Reading a minibinder interface, one mutant at a time

The starting design is an 88-residue helical minibinder set against a nuclear transport factor 2 family protein from Ruegeria atlantica. None of the binders here has been made or assayed, so structures and binding effects alike are predictions.

Target sequence: MSDKDRMDALARQYLQAIESGDVSEMLNLFAEDATATSPISGKQPARDFYANVMKITHDRTTVHKNTFADTSGAPQMAVHFNYTRTIHDGHPETIECVDLFELSEDKSRFKSVRIIYDTAPVLVDFGEA

Starting binder sequence: MSAEELRRVAREAAREFMEEDRDFFDQFLARRAAERGDDFDADTLVDRIVDRAEEDARRAERADGSGGGATEDDVRRRARRFAAFLML

Here is the predicted structure of the unmutated complex.
């Protein structure tokens, strides 16, 4: 399997796991000690981050826009997608995400994810004191 | 509902939510303190959630035009939703 095919499969599986909200399905894509960095909740073990975010969200849908590889061949990739979800008892809200991943050396799993989106609508009241 | 009553209800709801997810909020506050070096504690966080819930409820009341404003249940939901946003 080519690196492109691995990255394409990981991107599809990642978005499918987001939509299902199944934490086990998501964590199967991550190495045991993997981390997730959210622009709101910060850096955590991926196990903790996805357990927490799946608990407070529902009605999740994604629209894949693109998948990017590192131009120097480093074990890194990015997934660009629109992500619609309902937070707690709110209304459906859409964010435009770029998630950056470090991959394992064999490129079979994620070692880390850094989640990037415009947080200004959320963080205005929780910013600098 | 008076501003004082609104804030009391929101505070109670925020504290309940934070207790339900205590491990997350303890770690969240610890990470913030480590990264920013400020005295941002749980009481300060609750105050911020309450401020947001009060502002949101007042905005909805003005848009409605009824003058009746938010119910106690509405205020609780708003406060809990803002606390949940921090877990994103």
């Amino acid at each position: 399997m080519s690196d492109k095919d691995r990255m394409d499969a990981l991107a599809r599986q990642y978005l499918q796991a987001i939509e299902s909200g199944d934490v086990s399905e998501m964590l199967n894509l991550f190495a045991e000690d993997a981390t997730a960095t959210s622009p709101i909740s910060g850096k955590q073990p991926a196990r903790d981050f996805y357990a927490n975010v799946m608990k407070i969200t529902h009605d999740r849908t994604t629209v894949h826009k693109n998948t990017f590889a590192d131009t120097s061949g480093a074990p890194q990739m990015a997934v660009h997608f629109n992500y619609t979800r309902t937070i707690h008892d709110g209304h459906p809200e859409t964010i435009e995400c770029v998630d950056l991943f470090e991959l394992s050396e064999d490129k079979s799993r994620f070692k880390s994810v850094r989640i990037i989106y415009d947080t200004a609508p959320v963080l205005v009241d929780f910013g600098e004191a | 509902m008076s501003a004082e009553e609104l804030r009391r209800v929101a505070r109670e709801a925020a504290r309940e939510f934070m207790e339900e997810d205590r491990d997350f909020f303890d770690q969240f506050l610890a990470r913030r303190a480590a990264e920013r070096g400020d005295d941002f504690d749980a009481d300060t966080l609750v105050d911020r959630i309450v401020d947001r819930a009060e502002e949101d409820a007042r905005r909805a009341e003005r848009a409605d035009g009824s003058g009746g404003g938010a119910t106690e249940d509405d205020v609780r939901r708003r406060a809990r939703r803002f606390a949940a946003f921090l877990m994103l």

The binder's fourth helix and tail, from A84 to L88, lie against a largely hydrophobic surface that includes target I40, I56, I87 and V122. Binder L45, R48 and L86 gather around target F126, while F24 and R31 on the second helix meet target S41. Salt bridges join binder D21 to target K55, binder R52 to target D125, and binder R77 and R81 to target D89. All mutations are in the binder, and each mutant is built from and compared with the current lead, initially this design.

What happens with Q27M and F85Y? The mutant scores above the start and becomes the current lead. Q27, in the second helix, had no stable partner, whereas methionine reaches target Q44. In the fourth helix, tyrosine keeps the ring's contacts with target I87 and V122 and adds a hydrogen bond to target E93. A hydroxyl plausibly suits this border between oily and charged residues, though either mutation could supply the gain.

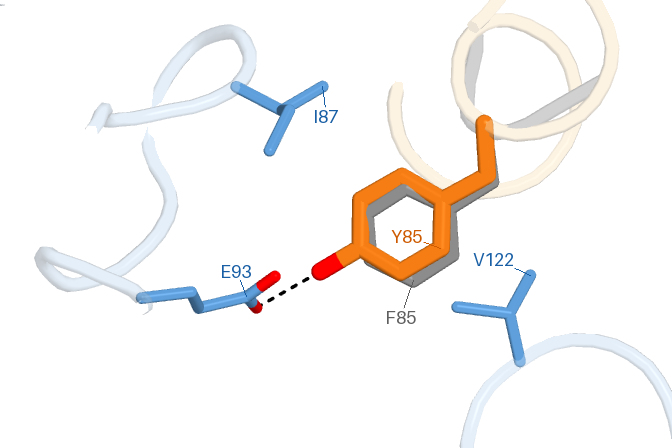
F85Y with target I87, E93 and V122; in the close-ups, the old side chain is gray, the new one orange and the target's residues blue. Each close-up shows one of several predicted models, with close polar atoms joined by dashes; the text goes by what most predictions agree on, which may be fewer bonds.

How do L45R and M87F fare? They are predicted to be very damaging, and the lead stands. L45, in the third helix, lay against target F126, but arginine only grazes target D125. Phenylalanine at 87 meets target N52 and I56 as methionine did, while binder F24 shifts from target S41 to N52. Lost hydrophobic cover or a bulkier, stiffer side chain could each be responsible.

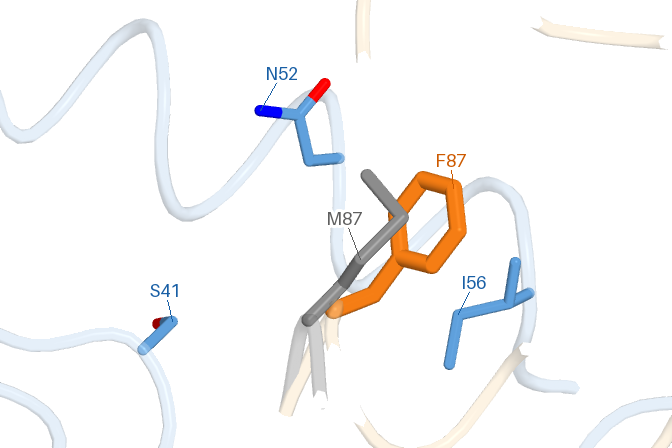
M87F with target S41, N52 and I56.

What about F24L with L88M? This is a far poorer predicted binder and is set aside. Leucine at 24 meets target N52 instead of S41. At the binder's tip, methionine keeps target I56 and I87 and adds V53 and T57, but gives up I40 and a backbone hydrogen bond to S41. The new contacts apparently do not make up for leaving the target's loop.

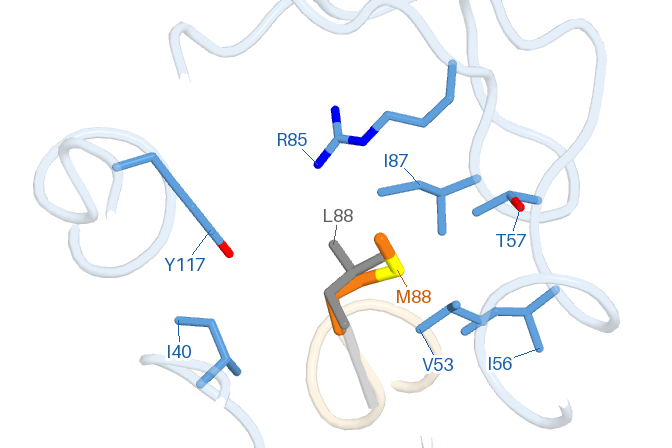
L88M with target I40, V53, I56, T57 and I87.

Do F24M and R31I change the picture? The mutant scores far below the lead and is dropped. Methionine at 24 trades target S41 for N52 and I56. R31 hydrogen-bonded to the backbone of target S41 and K43, which an isoleucine side chain cannot do, and I31 rests on target Q44 instead. Binder R52 also loses its salt bridge to target D125, suggesting a disturbance beyond the second helix.

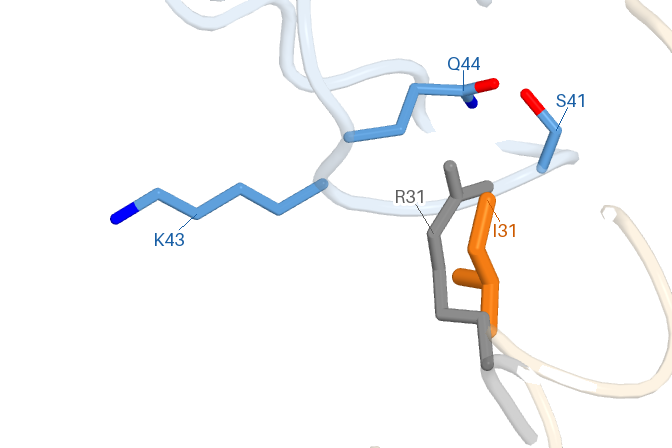
R31I with target S41, K43 and Q44, the old binder laid onto the new pose.

What follows from R32L and E55R? Together they are predicted to strengthen binding, and the mutant becomes the current lead. On the second helix, R32 hydrogen-bonded to the backbone of target F126, and leucine now makes a nonpolar contact with that residue. On the third, the previously unengaged position 55 forms a salt bridge with target D125. Both changes look chemically apt, with an oily group beside an aromatic residue and a positive charge beside an acid, but their shares cannot be separated.

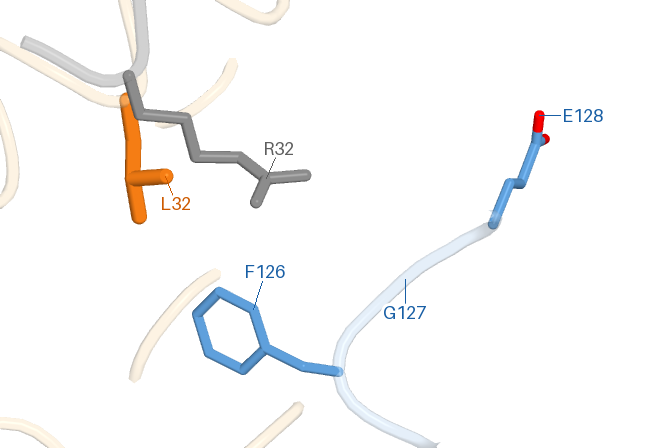
R32L with target F126, G127 and E128.

How does the new lead respond to R31Y and R48K? The pair is predicted to be advantageous and is carried forward into the current lead. Tyrosine gives up arginine's hydrogen bond to the backbone of target I40 and lies along target S41 and G42, where small residues may leave room for a flat ring. Lysine at 48 stays against target F126 but moves its hydrogen bond from that residue's backbone to that of D125. Elsewhere, binder F17 gains target H88 and binder D38 gains target G127, so the benefit may be spread out.

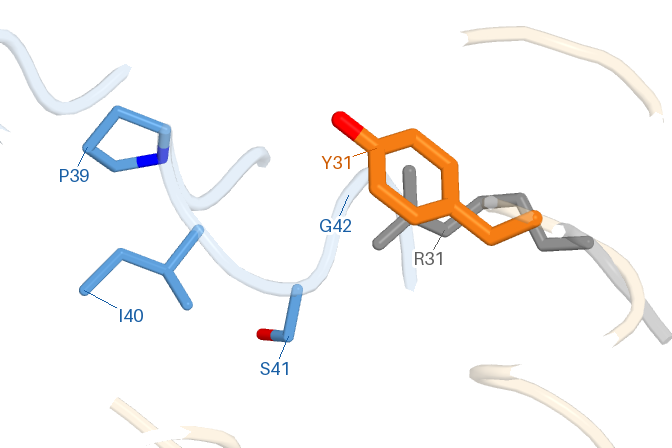
R31Y with target P39, I40, S41 and G42.

What if Y31R is combined with D38P? The mutant scores about level with the lead, which stays. Arginine recovers its hydrogen bond to the backbone of target I40. Proline, in the loop after the second helix, loses aspartate's contact and hydrogen bond with target G127, while binder R36 finds the backbone of target F126. These exchanges may roughly cancel.

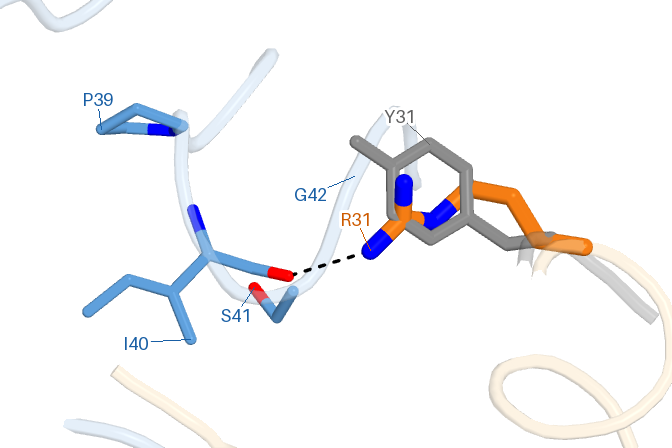
Y31R with target P39, I40, S41 and G42.

Where do L32V and L86P leave the design? They are predicted to weaken binding and are not kept. Both leucines touched target F126, and neither replacement does, although P86 makes a backbone hydrogen bond to target S41. Valine is shorter, and proline can distort the end of a helix, so thinner cover around target F126 is a reasonable explanation.

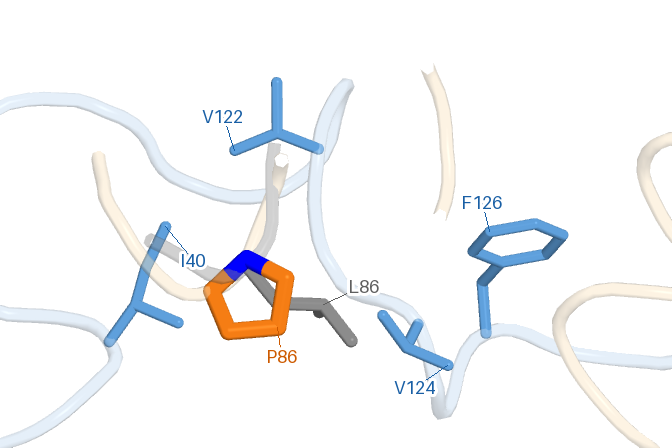
L86P with target I40, V122, V124 and F126.

What do D21N and A53T do? They are predicted to be tolerated, with no gain that would displace the lead. Asparagine at loop position 21 turns the salt bridge with target K55 into a hydrogen bond. Position 53, in the third helix, has no lasting target contact either way. A negative charge at 21 therefore seems dispensable.

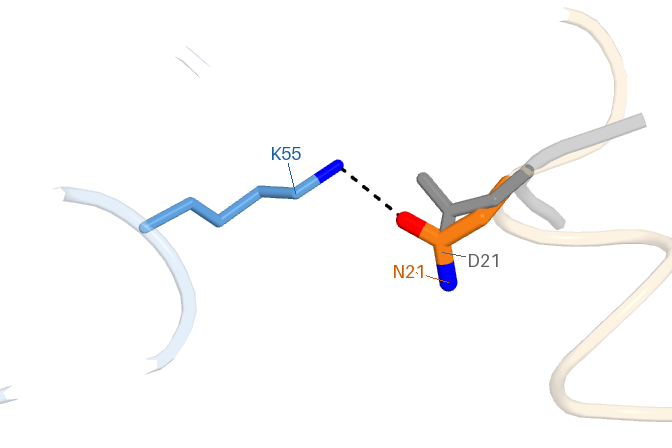
D21N with target K55.

How about F24T and F82M? The mutant is a much poorer predicted binder and is discarded. Threonine leaves target S41 and only brushes N52. In the fourth helix, F82 spanned target V122 and F126, but methionine retains only F126, which binder L32 and F40 also release. Removing two aromatic rings may loosen the fit on both sides.

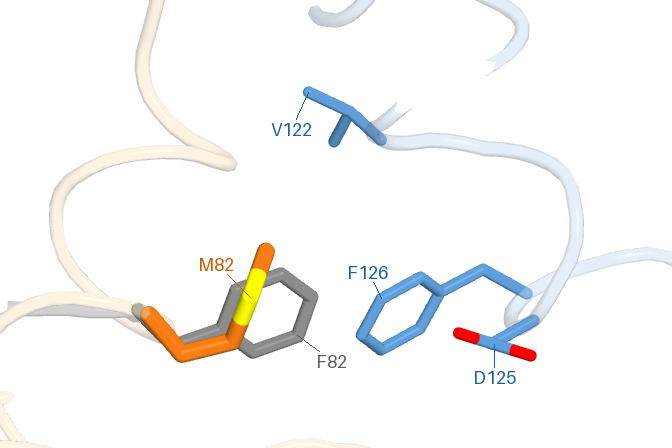
F82M with target V122, D125 and F126.

What comes of R36H with D38L? This mutant scores below the lead and is not adopted. Position 36, at the end of the second helix, is marginal to the interface with either side chain. Leucine at 38 exchanges target G127 for F126, while binder L32 loses F126 and binder K48 loses its hydrogen bond to target D125. Since the G127 contact was lost at no net cost in the D38P mutant, that loss alone is an unconvincing explanation.

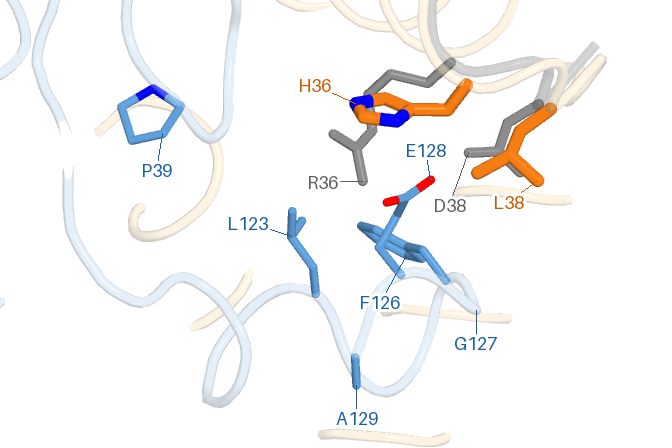
D38L and R36H with target P39, L123, F126, G127 and E128.

What is the effect of L86Y and L88S? They are predicted to be severely damaging, and the lead is unchanged. The mutant cannot be placed reliably on the target, so its contacts are unknown. L86 had touched target F126, and L88 target I56 and I87. A larger ring at one site and a small polar group at the other may fit these hydrophobic surfaces badly.

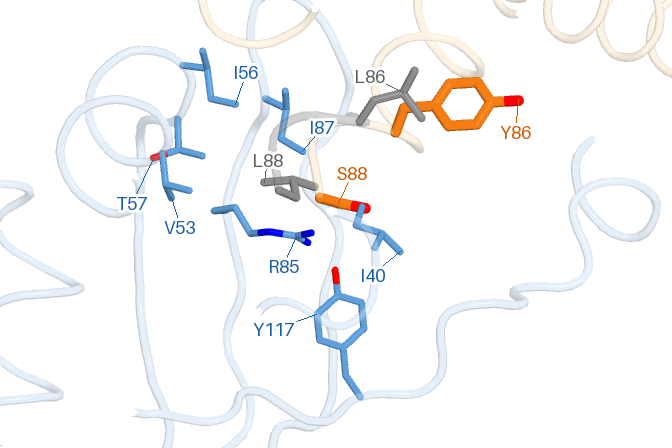
L88S and L86Y with target I40, V53, I56, T57 and I87.

How do D21E and Y31S compare with the lead? Predicted binding is essentially unchanged, so the lead remains. Glutamate preserves the salt bridge to target K55. Serine loses the ring's contacts with target S41 and G42, while binder L88 regains a backbone hydrogen bond to target S41. Tyrosine at 31 appears not to be essential, despite having arrived in an improved mutant.

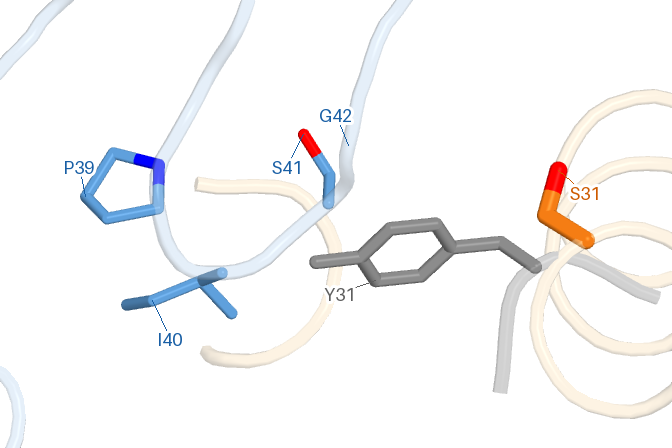
Y31S with target P39, I40, S41 and G42.

And D38M with F82I? The pair is predicted to be roughly neutral and is not carried forward. Methionine at 38 touches target F126 and G127. Isoleucine at 82 loses target V122 and scarcely reaches F126, but binder I49 now meets that residue. Neighbors may be compensating for the missing ring.

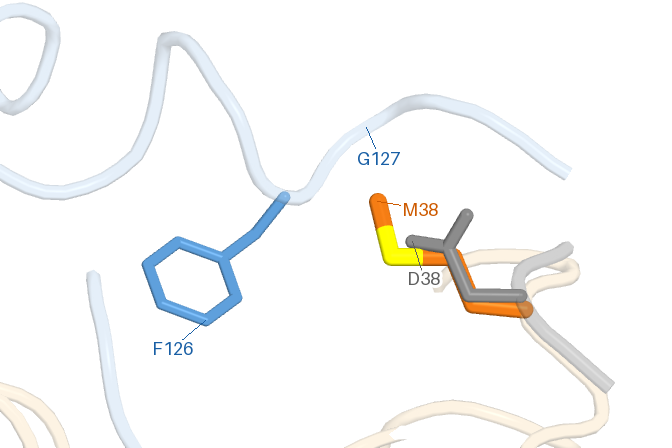
D38M with target F126 and G127.

What happens when R81D joins F82H? The mutant scores far below the lead and is left behind. R81 lay along the target loop from I87 to G90 and formed a salt bridge with D89. Aspartate makes hydrogen bonds to target H88 and the D89 backbone, but puts a negative charge next to D89's own. Histidine at 82 holds neither target V122 nor F126. Repulsion and lost hydrophobic contact probably both matter.

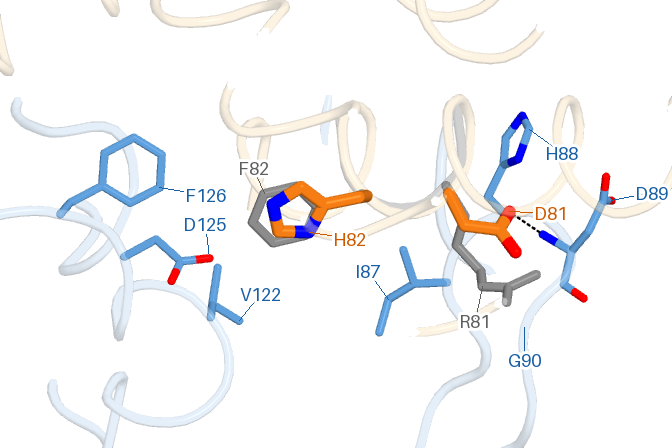
R81D and F82H with target I87, H88, D89, G90, V122 and F126.

What would R55Q and F82W bring? They make a poorer predicted binder, so the lead holds. Uncharged glutamine cannot keep the salt bridge to target D125. Tryptophan, despite its size, loses target F126 and only skims P121 and V122. A larger ring need not fit more closely, though the missing charge could equally explain the decline.

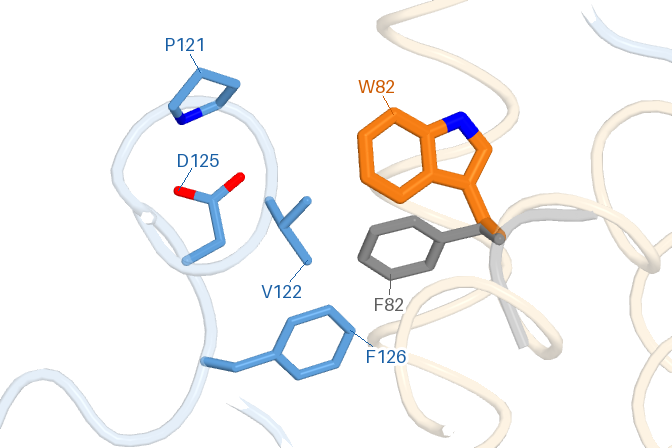
F82W with target P121, V122, D125 and F126.

How does F24L do alongside Y85K? The combination is predicted to weaken binding sharply and is rejected. Leucine again leaves target S41 for N52. Lysine at 85 keeps target I87 and forms a salt bridge with E93, but loses V122. The charge pair does not rescue the mutant, yet lysine cannot be singled out, because F24L was also in an earlier mutant with a large drop.

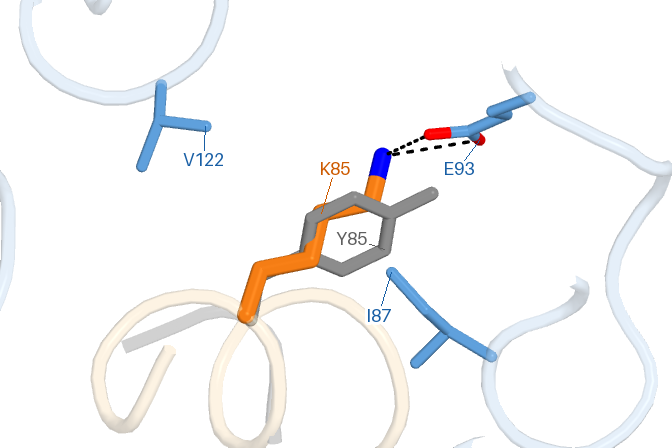
Y85K with target I87, E93 and V122.

What results from R52S and Y85W? The mutant is a far poorer predicted binder and does not replace the lead. Serine, on the third helix, loses arginine's salt bridge to target D125 and its hydrogen bond to the backbone of target P121. Tryptophan keeps target I87 and V122 but loses E93. The loss of polar anchors is a likely cause, though the extra bulk may contribute.

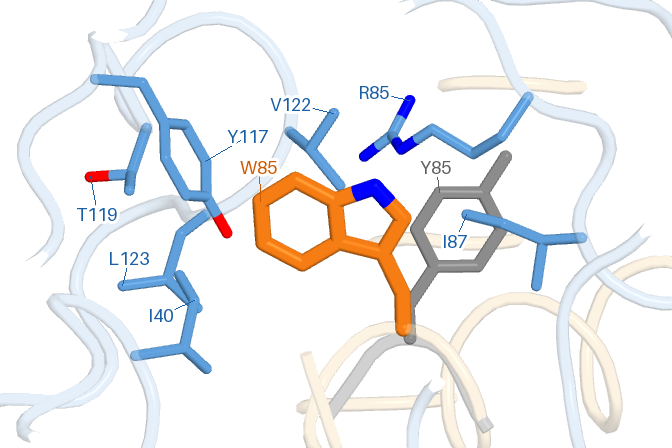
Y85W with target I40, R85, I87, Y117 and V122.

What about K48R together with M87K? The pair is predicted to be highly damaging and is not retained. No trustworthy bound arrangement emerges. K48 had engaged target D125 and F126, and M87 target N52 and I56. Earlier leads carried arginine at 48, so suspicion falls mainly on placing a charged lysine against the hydrophobic target I56.

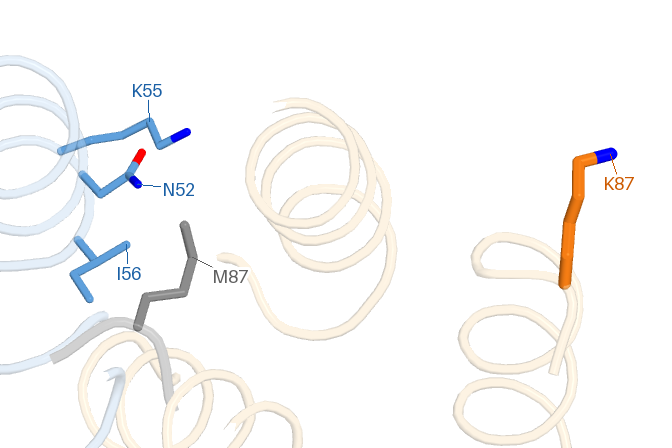
M87K with target N52, K55 and I56, the mutant laid onto the earlier design's pose.

The best design overall carries Q27M, R31Y, R32L, R48K, E55R and F85Y. It scores far above the start, and its interface is predicted with confidence.

Final binder sequence: MSAEELRRVAREAAREFMEEDRDFFDMFLAYLAAERGDDFDADTLVDKIVDRAERDARRAERADGSGGGATEDDVRRRARRFAAYLML

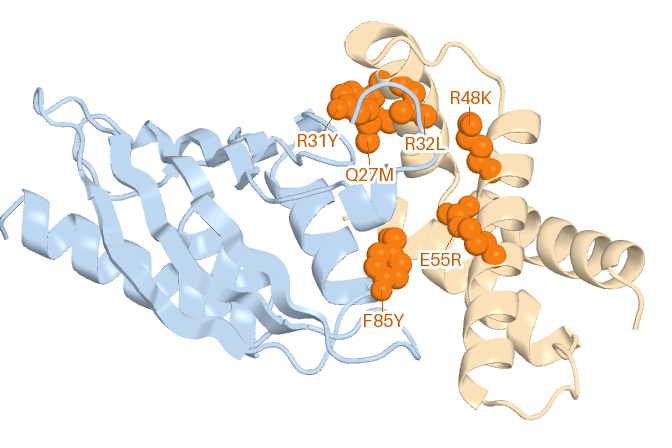
The whole final complex, with the target pale blue, the binder pale orange and the side chains that differ from the start as orange spheres.

What does this target want from a binder? The predictions favor hydrophobic cover around target F126, supplied by binder L32, F40, L45, F82 and L86, and nonpolar M87 and L88 against target I56. They favor tyrosine at 85, where it touches target I87 and V122 while hydrogen-bonding to E93, and phenylalanine at 24 beside target S41, since every mutant replacing F24 falls far behind. Around these, they favor arginines at binder 52 and 55 for target D125, and at 81 for target D89.

Binder positions 21, 31 and 53 look more forgiving, and 38 accepts some replacements. The predictions argue against an acid facing target D89, charged or small polar groups at the hydrophobic contacts, proline at 86, and larger rings at 82 or 85 through 87. Because the mutations come in pairs, each single-position preference remains an inference.